# How a minibinder meets a Sphingomonas NMCC_0638 family protein

The target is an NMCC_0638 family (lipo)protein from Sphingomonas, possibly a single domain of it.

Target sequence: MIGTVLFGLLAQAAAVPAPSVPLVTDPRLPRMAALYEEVCLKAFPNDGAIDRAMTRKGVTPLTPEQVRVTMNDDPARGWSFDDDGKTVLVFLELPPYHACSVRWPAAAGTPDLAPYRAVADPYMATATGWITMPPTNMDRGDIHISAGGAQRMVPSGGSEALYIIDQTITDPARRAAGETGIDRRLVHQLKEG

Starting binder: MRLDITVPDPYDENETFKVVVEGLPDEEAVKNWFIFLDMVLHDSSKDKDSLDILKKIKEVLGL

Co-folded model of the target and the binder:
Amino acid sequence: MIGTVLFGLLAQAAAVPAPSVPLVTDPRLPRMAALYEEVCLKAFPNDGAIDRAMTRKGVTPLTPEQVRVTMNDDPARGWSFDDDGKTVLVFLELPPYHACSVRWPAAAGTPDLAPYRAVADPYMATATGWITMPPTNMDRGDIHISAGGAQRMVPSGGSEALYIIDQTITDPARRAAGETGIDRRLVHQLKEG
Amino acid sequence: MRLDITVPDPYDENETFKVVVEGLPDEEAVKNWFIFLDMVLHDSSKDKDSLDILKKIKEVLGL
Repeated sequence: MIGTVLFGLLAQAAAVPAPSVPLVTDPRLPRMAALYEEVCLKAFPNDGAIDRAMTRKGVTPLTPEQVRVTMNDDPARGWSFDDDGKTVLVFLELPPYHACSVRWPAAAGTPDLAPYRAVADPYMATATGWITMPPTNMDRGDIHISAGGAQRMVPSGGSEALYIIDQTITDPARRAAGETGIDRRLVHQLKEG
Repeated sequence: MRLDITVPDPYDENETFKVVVEGLPDEEAVKNWFIFLDMVLHDSSKDKDSLDILKKIKEVLGL
């Protein structure tokens, strides 16, 4: 039995090593992961440290109206970054949904997450209790959301999560009109118990 | 286990919310996943619709 499976794998190396979904490279992900590490892993949840970092970077704060388009009535602030002529957004949401996120448009496909893991794994290694969450897929209206990440229960009774959200438009007419990209977000969130 | 949950959208009678997850080994994992879902859905929606959807999902799961 074991020998047969092993020979089958070797004889079908092309059939076995392939992932269930081919991975693509997101060429922006290394820079987005570096920004996420600096702001959302090292500075967050110290909101003042984030503000000072943004001032040092000289980045453009979003107006209250621009924040409201994305965050509705949630207390939050945000900043716009230039990434080789392309916009990246950072949001800091205030309690009770205390979160830090980096958000950018990405090309279609399931990304190779090695650049993300390079910053997220060392962060998670500083504490115990991290549990990988299975991929969660959601549909509402003309939007599909795929989420994956990790969560731990904190001693105070709340939780901490690091996750990636990929959001796409599913309406066939909108996709035919060119709305085929992914709205990708890296999130670090604290939730009270 | 696989959860494949569909609930009515509380603000559009012609729409639904569907969520799918696989690989939850037991009831404790489902409870932990629901906490994760709460965070992710809030991040995605930014409105009070998310709370109503979560209540319906909680009822389906018996939590």

The site is a sheet and its adjoining loops. The binder's second strand pairs with the sheet's edge at target N137 and D139. Its first helix lies across target Q151, Y163 and I165, the following loop reaches target M71 and D74, and its second helix meets target R140.

All structures and effects described here come from computer prediction, not measurement. Each mutant is made from, and compared with, the best design so far, called the template. Edits are always in the binder. Residues numbered up to 63 are the binder's unless labelled otherwise, and higher numbers are the target's.

## The strand edge and the acidic patch

The first mutant is K18N+L41I. K18 makes a backbone hydrogen bond with target D139, while L41 has no steady partner. Computed binding goes down. N18 loses the strand pairing, I41 touches M138, and the binder shifts, taking F17 away from M138 and R140. Asparagine's low preference for strands may contribute, but the two edits cannot be separated.

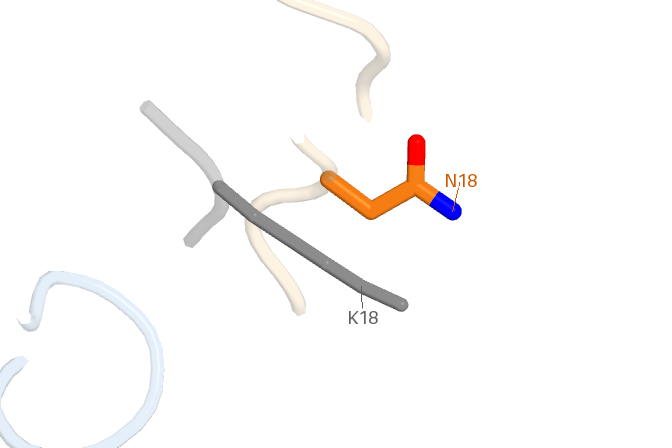
K18N with the old binder laid onto the new pose, old side chain gray and new orange; target residues, blue in other close-ups, are too distant to be drawn. Dashes in these pictures mark polar contacts in a single prediction; the description keeps to bonds found in a majority of the models.

H42N replaces a histidine that hydrogen-bonds to target D74 and rests against Y97. The result is a steep fall in computed binding, and the binder can no longer be placed reliably. Asparagine can form hydrogen bonds, but probably lacks the reach and ring surface to serve both partners.

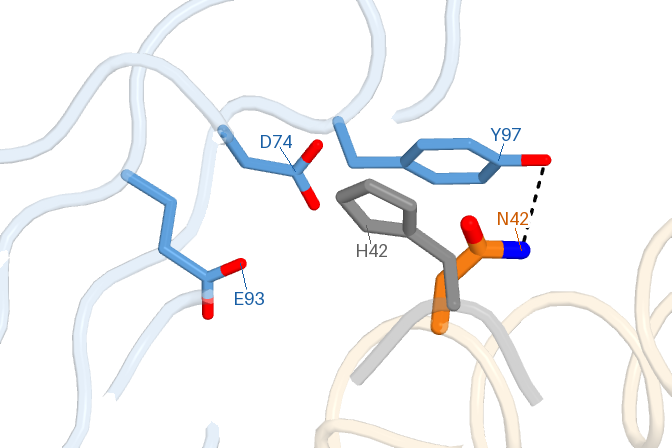
H42N beside target D74, E93 and Y97.

K46A trims a lysine that lies along target M71, makes a backbone hydrogen bond with N72 and forms salt bridges with D74 and E93. Computed binding drops sharply, leaving no dependable arrangement of the complex. A methyl group is probably too small to cover M71, and it offers nothing to the polar neighbours.

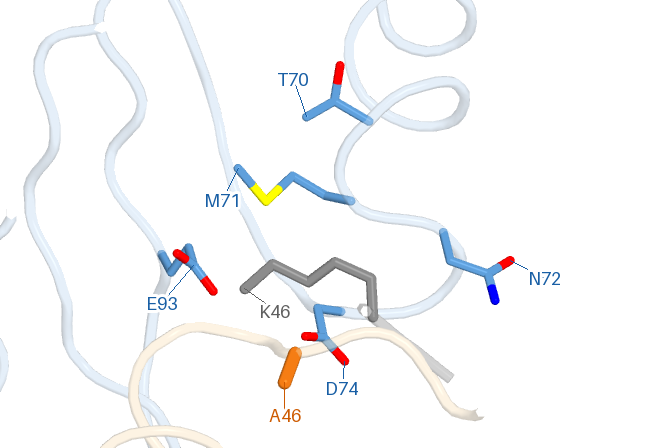
K46A laid onto the template's pose, near target M71, N72, D74 and E93.

H42R+K46R+I53V changes both residues facing target D74, along with an isoleucine that leans on R140. Computed binding goes far down. R42 keeps Y97 but loses the bond to D74. R46 retains the salt bridges but approaches the positive R103, and V53 leaves R140 as the binder shifts. Charge repulsion and lost contacts could each play a part.

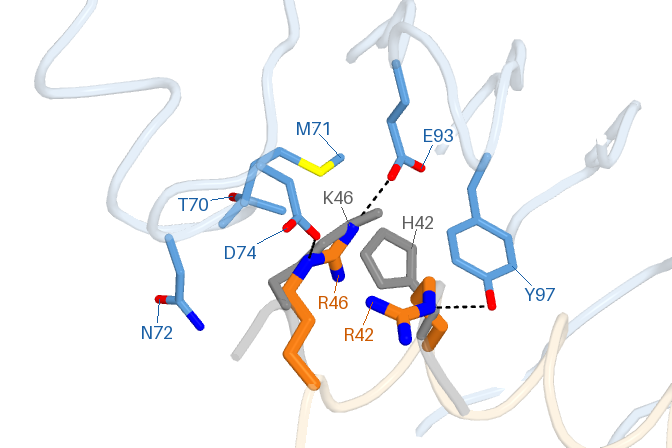
K46R and H42R among target M71, N72, D74, E93 and Y97.

## The helix across the sheet

In D9K+F36A, the old aspartate pairs with target R140, and the phenylalanine sits against M133, G148 and Y163. A large loss in computed binding follows, with the binder's position left uncertain. Reversing the charge near an arginine and removing a well-surrounded ring are both plausible causes.

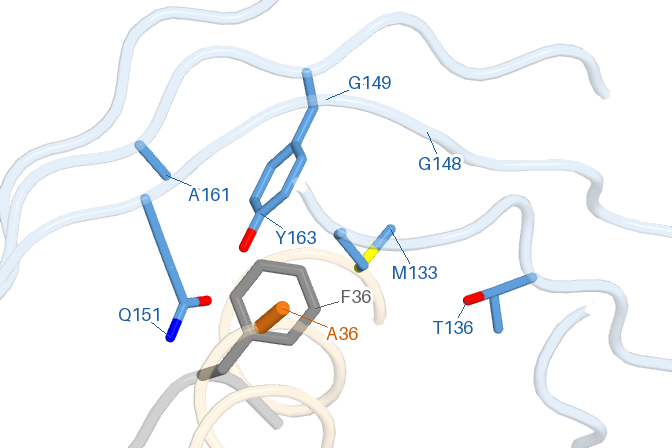
F36A with target M133, G148, Q151 and Y163.

V40I+D43N alters two residues touching target Y163 and I165. V40 also meets M138 and A147, while D43 forms a salt bridge with R185 close to the negative E93. Computed binding declines. I40 touches T136, M138 and A147 but leaves Y163 and I165, and N43 hydrogen-bonds to Q189 and, through a backbone group, to R185. Any relief from repulsion by E93 seems outweighed by the lost salt bridge or altered packing.

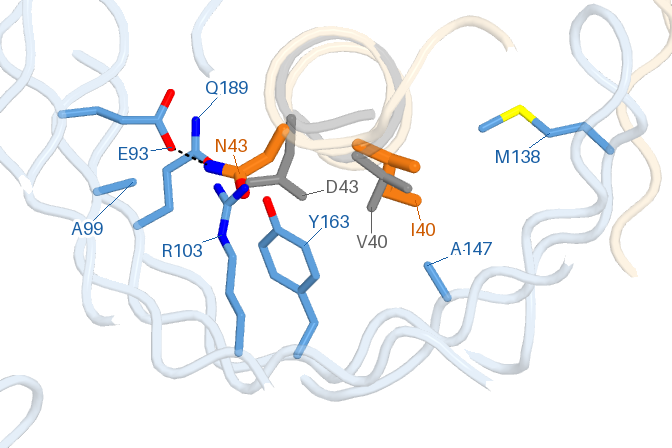
D43N and V40I with target E93, R103, M138, A147, Y163 and Q189.

Next comes N32Y+S44L+I53A. N32 has a backbone hydrogen bond with target Q151, S44 touches I145, and I53 touches R140. Computed binding holds about level, and the edits are not kept. Y32 adds contact with I131 and M153, and L44 with M138 and I165, but the binder shifts, A53 leaves R140 and H42 loses its bond to D74. The gains and losses may cancel.

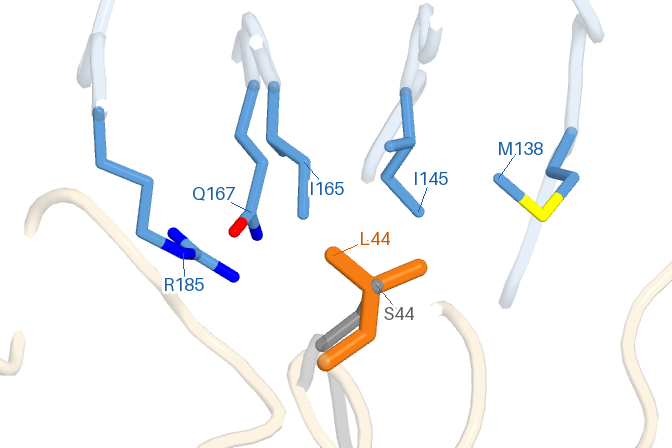
S44L near target M138, I145 and I165.

I35Y+L37V+D43T replaces an isoleucine against target Q151 and M153, a leucine grazing T136 and M138, and the aspartate paired with R185. This sends computed binding sharply down. Y35 only brushes Q151, and V37 stays peripheral. T43 hydrogen-bonds to Y163 and Q189, which apparently cannot make up for the missing charge, the poorer fit at position 35, or both.

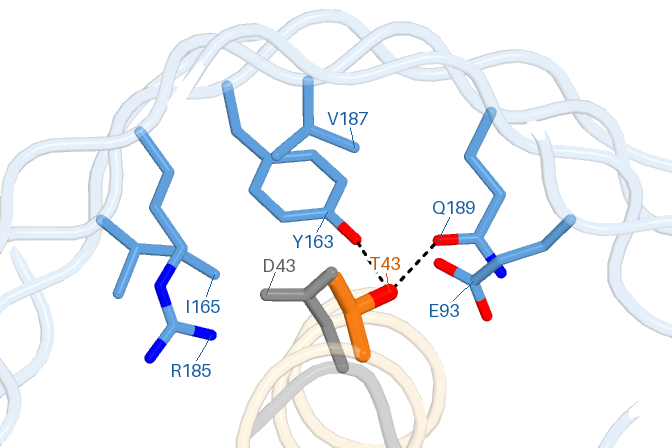
D43T among target Y163, I165, R185, V187 and Q189.

## Around target M138 and R140

F17L+V21I edits the pairing strand, where F17 spans target M138 and R140 and V21 meets P134. Computed binding falls a long way. I21 still meets P134, but L17 no longer covers M138, and in the shifted complex D49 and I53 lose R140. The missing ring is a likely cause, although it is not tested alone.

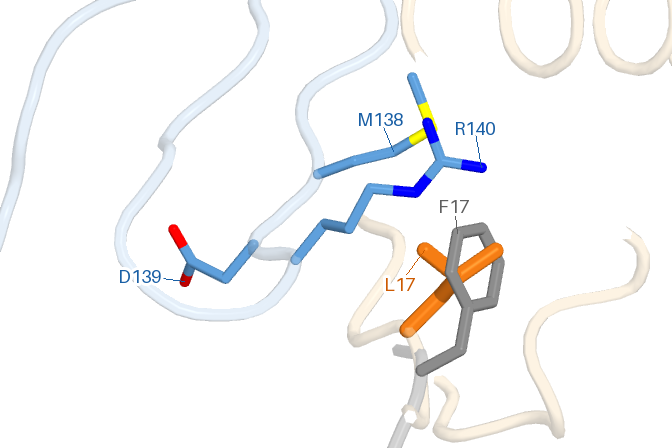
F17L beside target M138, D139 and R140.

I53S puts a small polar group in place of the isoleucine against target R140. Computed binding is much lower. The binder moves, S53 settles against target F7, and both D9 and F17 lose R140. Isoleucine may help organize this corner. Since the mutant containing I53A holds level, either serine's polarity matters or the accompanying edits compensate there.

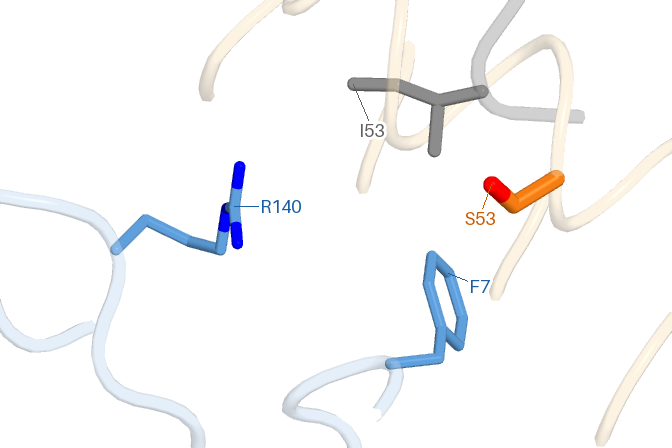
I53S with target F7 and R140.

## The first helix and its trailing loop

V20H+F36H+D43W involves the backbone pairing with target N137, the ring against M133 and Y163, and the salt bridge to R185. Computed binding plunges, and no trustworthy placement emerges. Histidine may be too polar at position 36, or tryptophan too bulky at 43, but no single edit can be blamed.

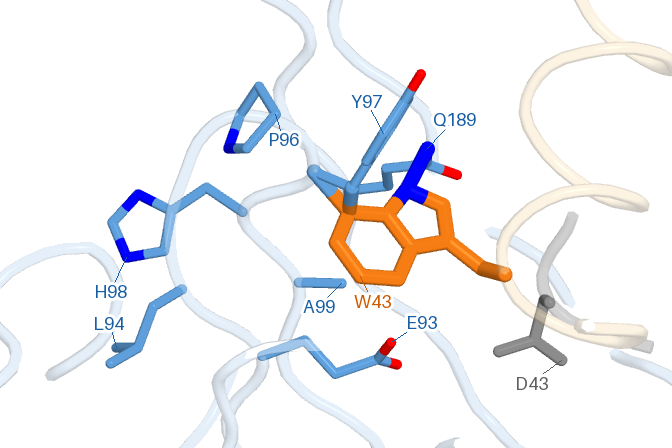
D43W near target E93, Y97, A99 and Q189.

N32S+K46I exchanges the asparagine at target Q151 and the lysine at M71, N72, D74 and E93. Down goes computed binding, by a wide margin, with the binding geometry unresolved. Taken with K46A, this suggests that a purely nonpolar side chain suits position 46 poorly, though N32S may contribute.

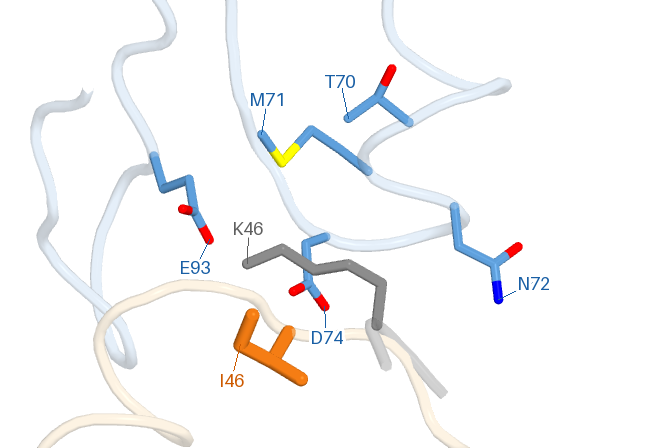
K46I laid onto the template's pose, near target M71, N72, D74 and E93.

K18R+K46H changes that same lysine and the one whose backbone pairs with target D139. Computed binding goes up, and this mutant replaces the starting binder as the template. R18 preserves the pairing. H46 keeps M71 and the backbone bond with N72 while giving up both salt bridges, and H42 gains a hydrogen bond to E93. Those salt bridges are therefore dispensable here. A polar ring may suit this mixed surface, although the gain could also come from R18.

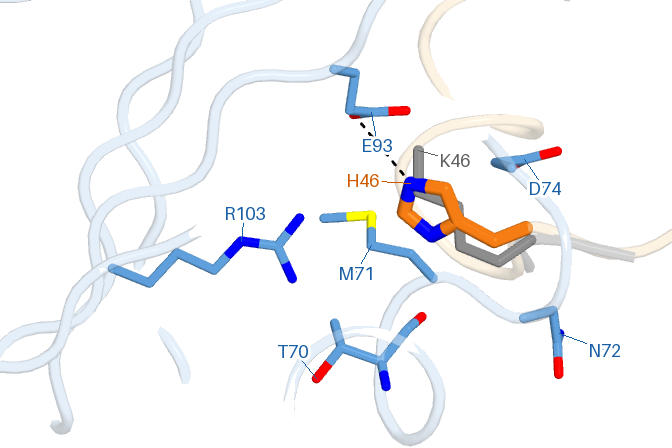
K46H with target M71, N72, D74, E93 and R103.

## The charged rim of the site

L24F+D38L enlarges a leucine on target P134 and replaces an aspartate that, in this template, hydrogen-bonds to Y97 and pairs with K191. Computed binding decreases greatly. F24 stays on P134, L38 merely rests against K191, and H42 loses its bond to E93. The loss of polar interactions at position 38 is the likelier explanation, though the larger ring at 24 may also matter.

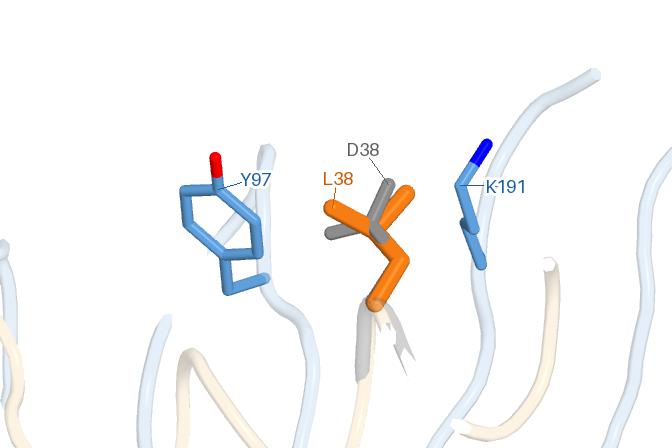
D38L beside target Y97 and K191.

D43E lengthens an acid that now pairs with target R103 and R185 and touches Y163 and I165. Computed binding rises, and the edit joins the template. E43 remains near E93, keeps the R103 salt bridge and reaches V187, while losing Y163 and retaining only a backbone hydrogen bond with R185. The extra methylene probably improves the fit while preserving the charge that asparagine, threonine and tryptophan all lack.

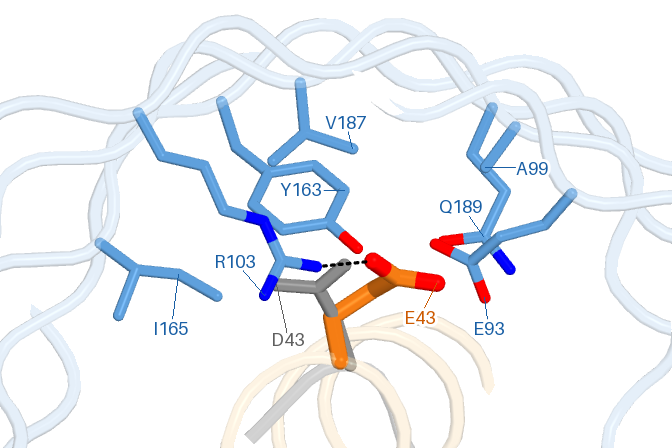
D43E among target E93, R103, Y163, I165 and V187.

In Y11K+D49H+S50N, the old tyrosine has no steady target contact, while D49 forms a salt bridge and S50 a hydrogen bond with target R140. Computed binding increases, and all three edits are kept. N50 maintains the hydrogen bond, and K11 and H49 only skim R140. D47 comes against that arginine as I53 leaves it, F36 gains A161, E43 regains Y163, and H42 loses its bond to D74. These contacts do not clearly explain the gain.

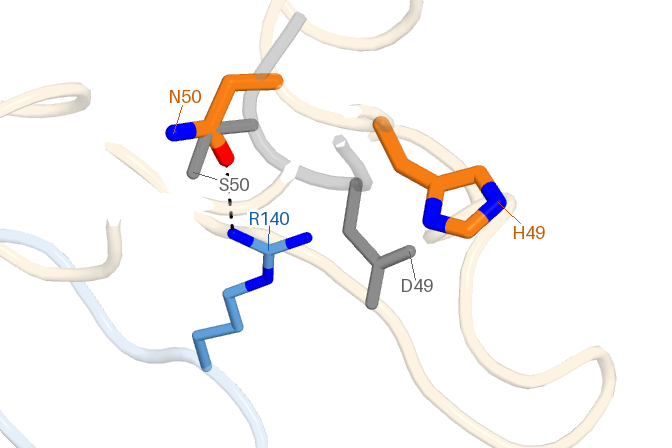
S50N and D49H beside target R140.

## The whole interface

The best design carries Y11K+K18R+D43E+K46H+D49H+S50N. Its computed binding is far above that of the starting binder, and its interface is predicted with confidence.

Final binder: MRLDITVPDPKDENETFRVVVEGLPDEEAVKNWFIFLDMVLHESSHDKHNLDILKKIKEVLGL

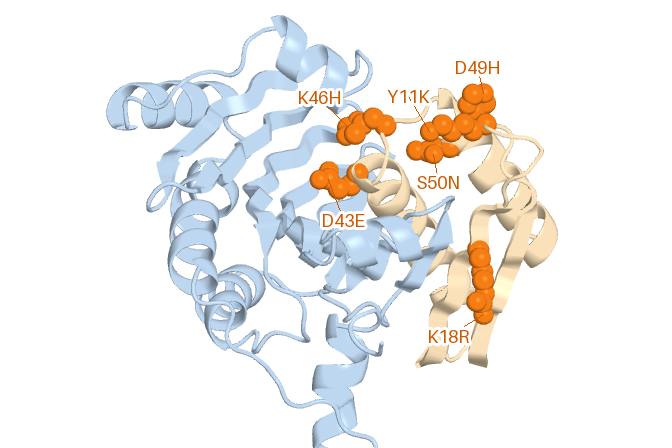
The final complex, target pale blue and binder pale orange, with side chains that differ from the start as orange spheres.

The predictions favor a binder that pairs its backbone with the target's strand edge at positions 18 and 20 and lays a hydrophobic helix face across the sheet. The best design retains aromatic F17 and F36 and nonpolar I35, M39 and V40, although their importance is inferred from contacts and combined edits.

Around this core, the predictions favor polar side chains: glutamate at 43 for target R103 and R185, probably an acid at 38 for K191, histidine at 42 against Y97, and a sizeable polar residue such as histidine at 46 beside M71. Target R140 is served by the binder's D9, S45, D47 and N50.

They disfavor alanine at 46, asparagine at 42 and serine at 53, each very costly on its own. Mutants that remove the acid at 38 or 43, or replace the phenylalanine at 17 or 36, also lose computed binding, always in the company of other edits.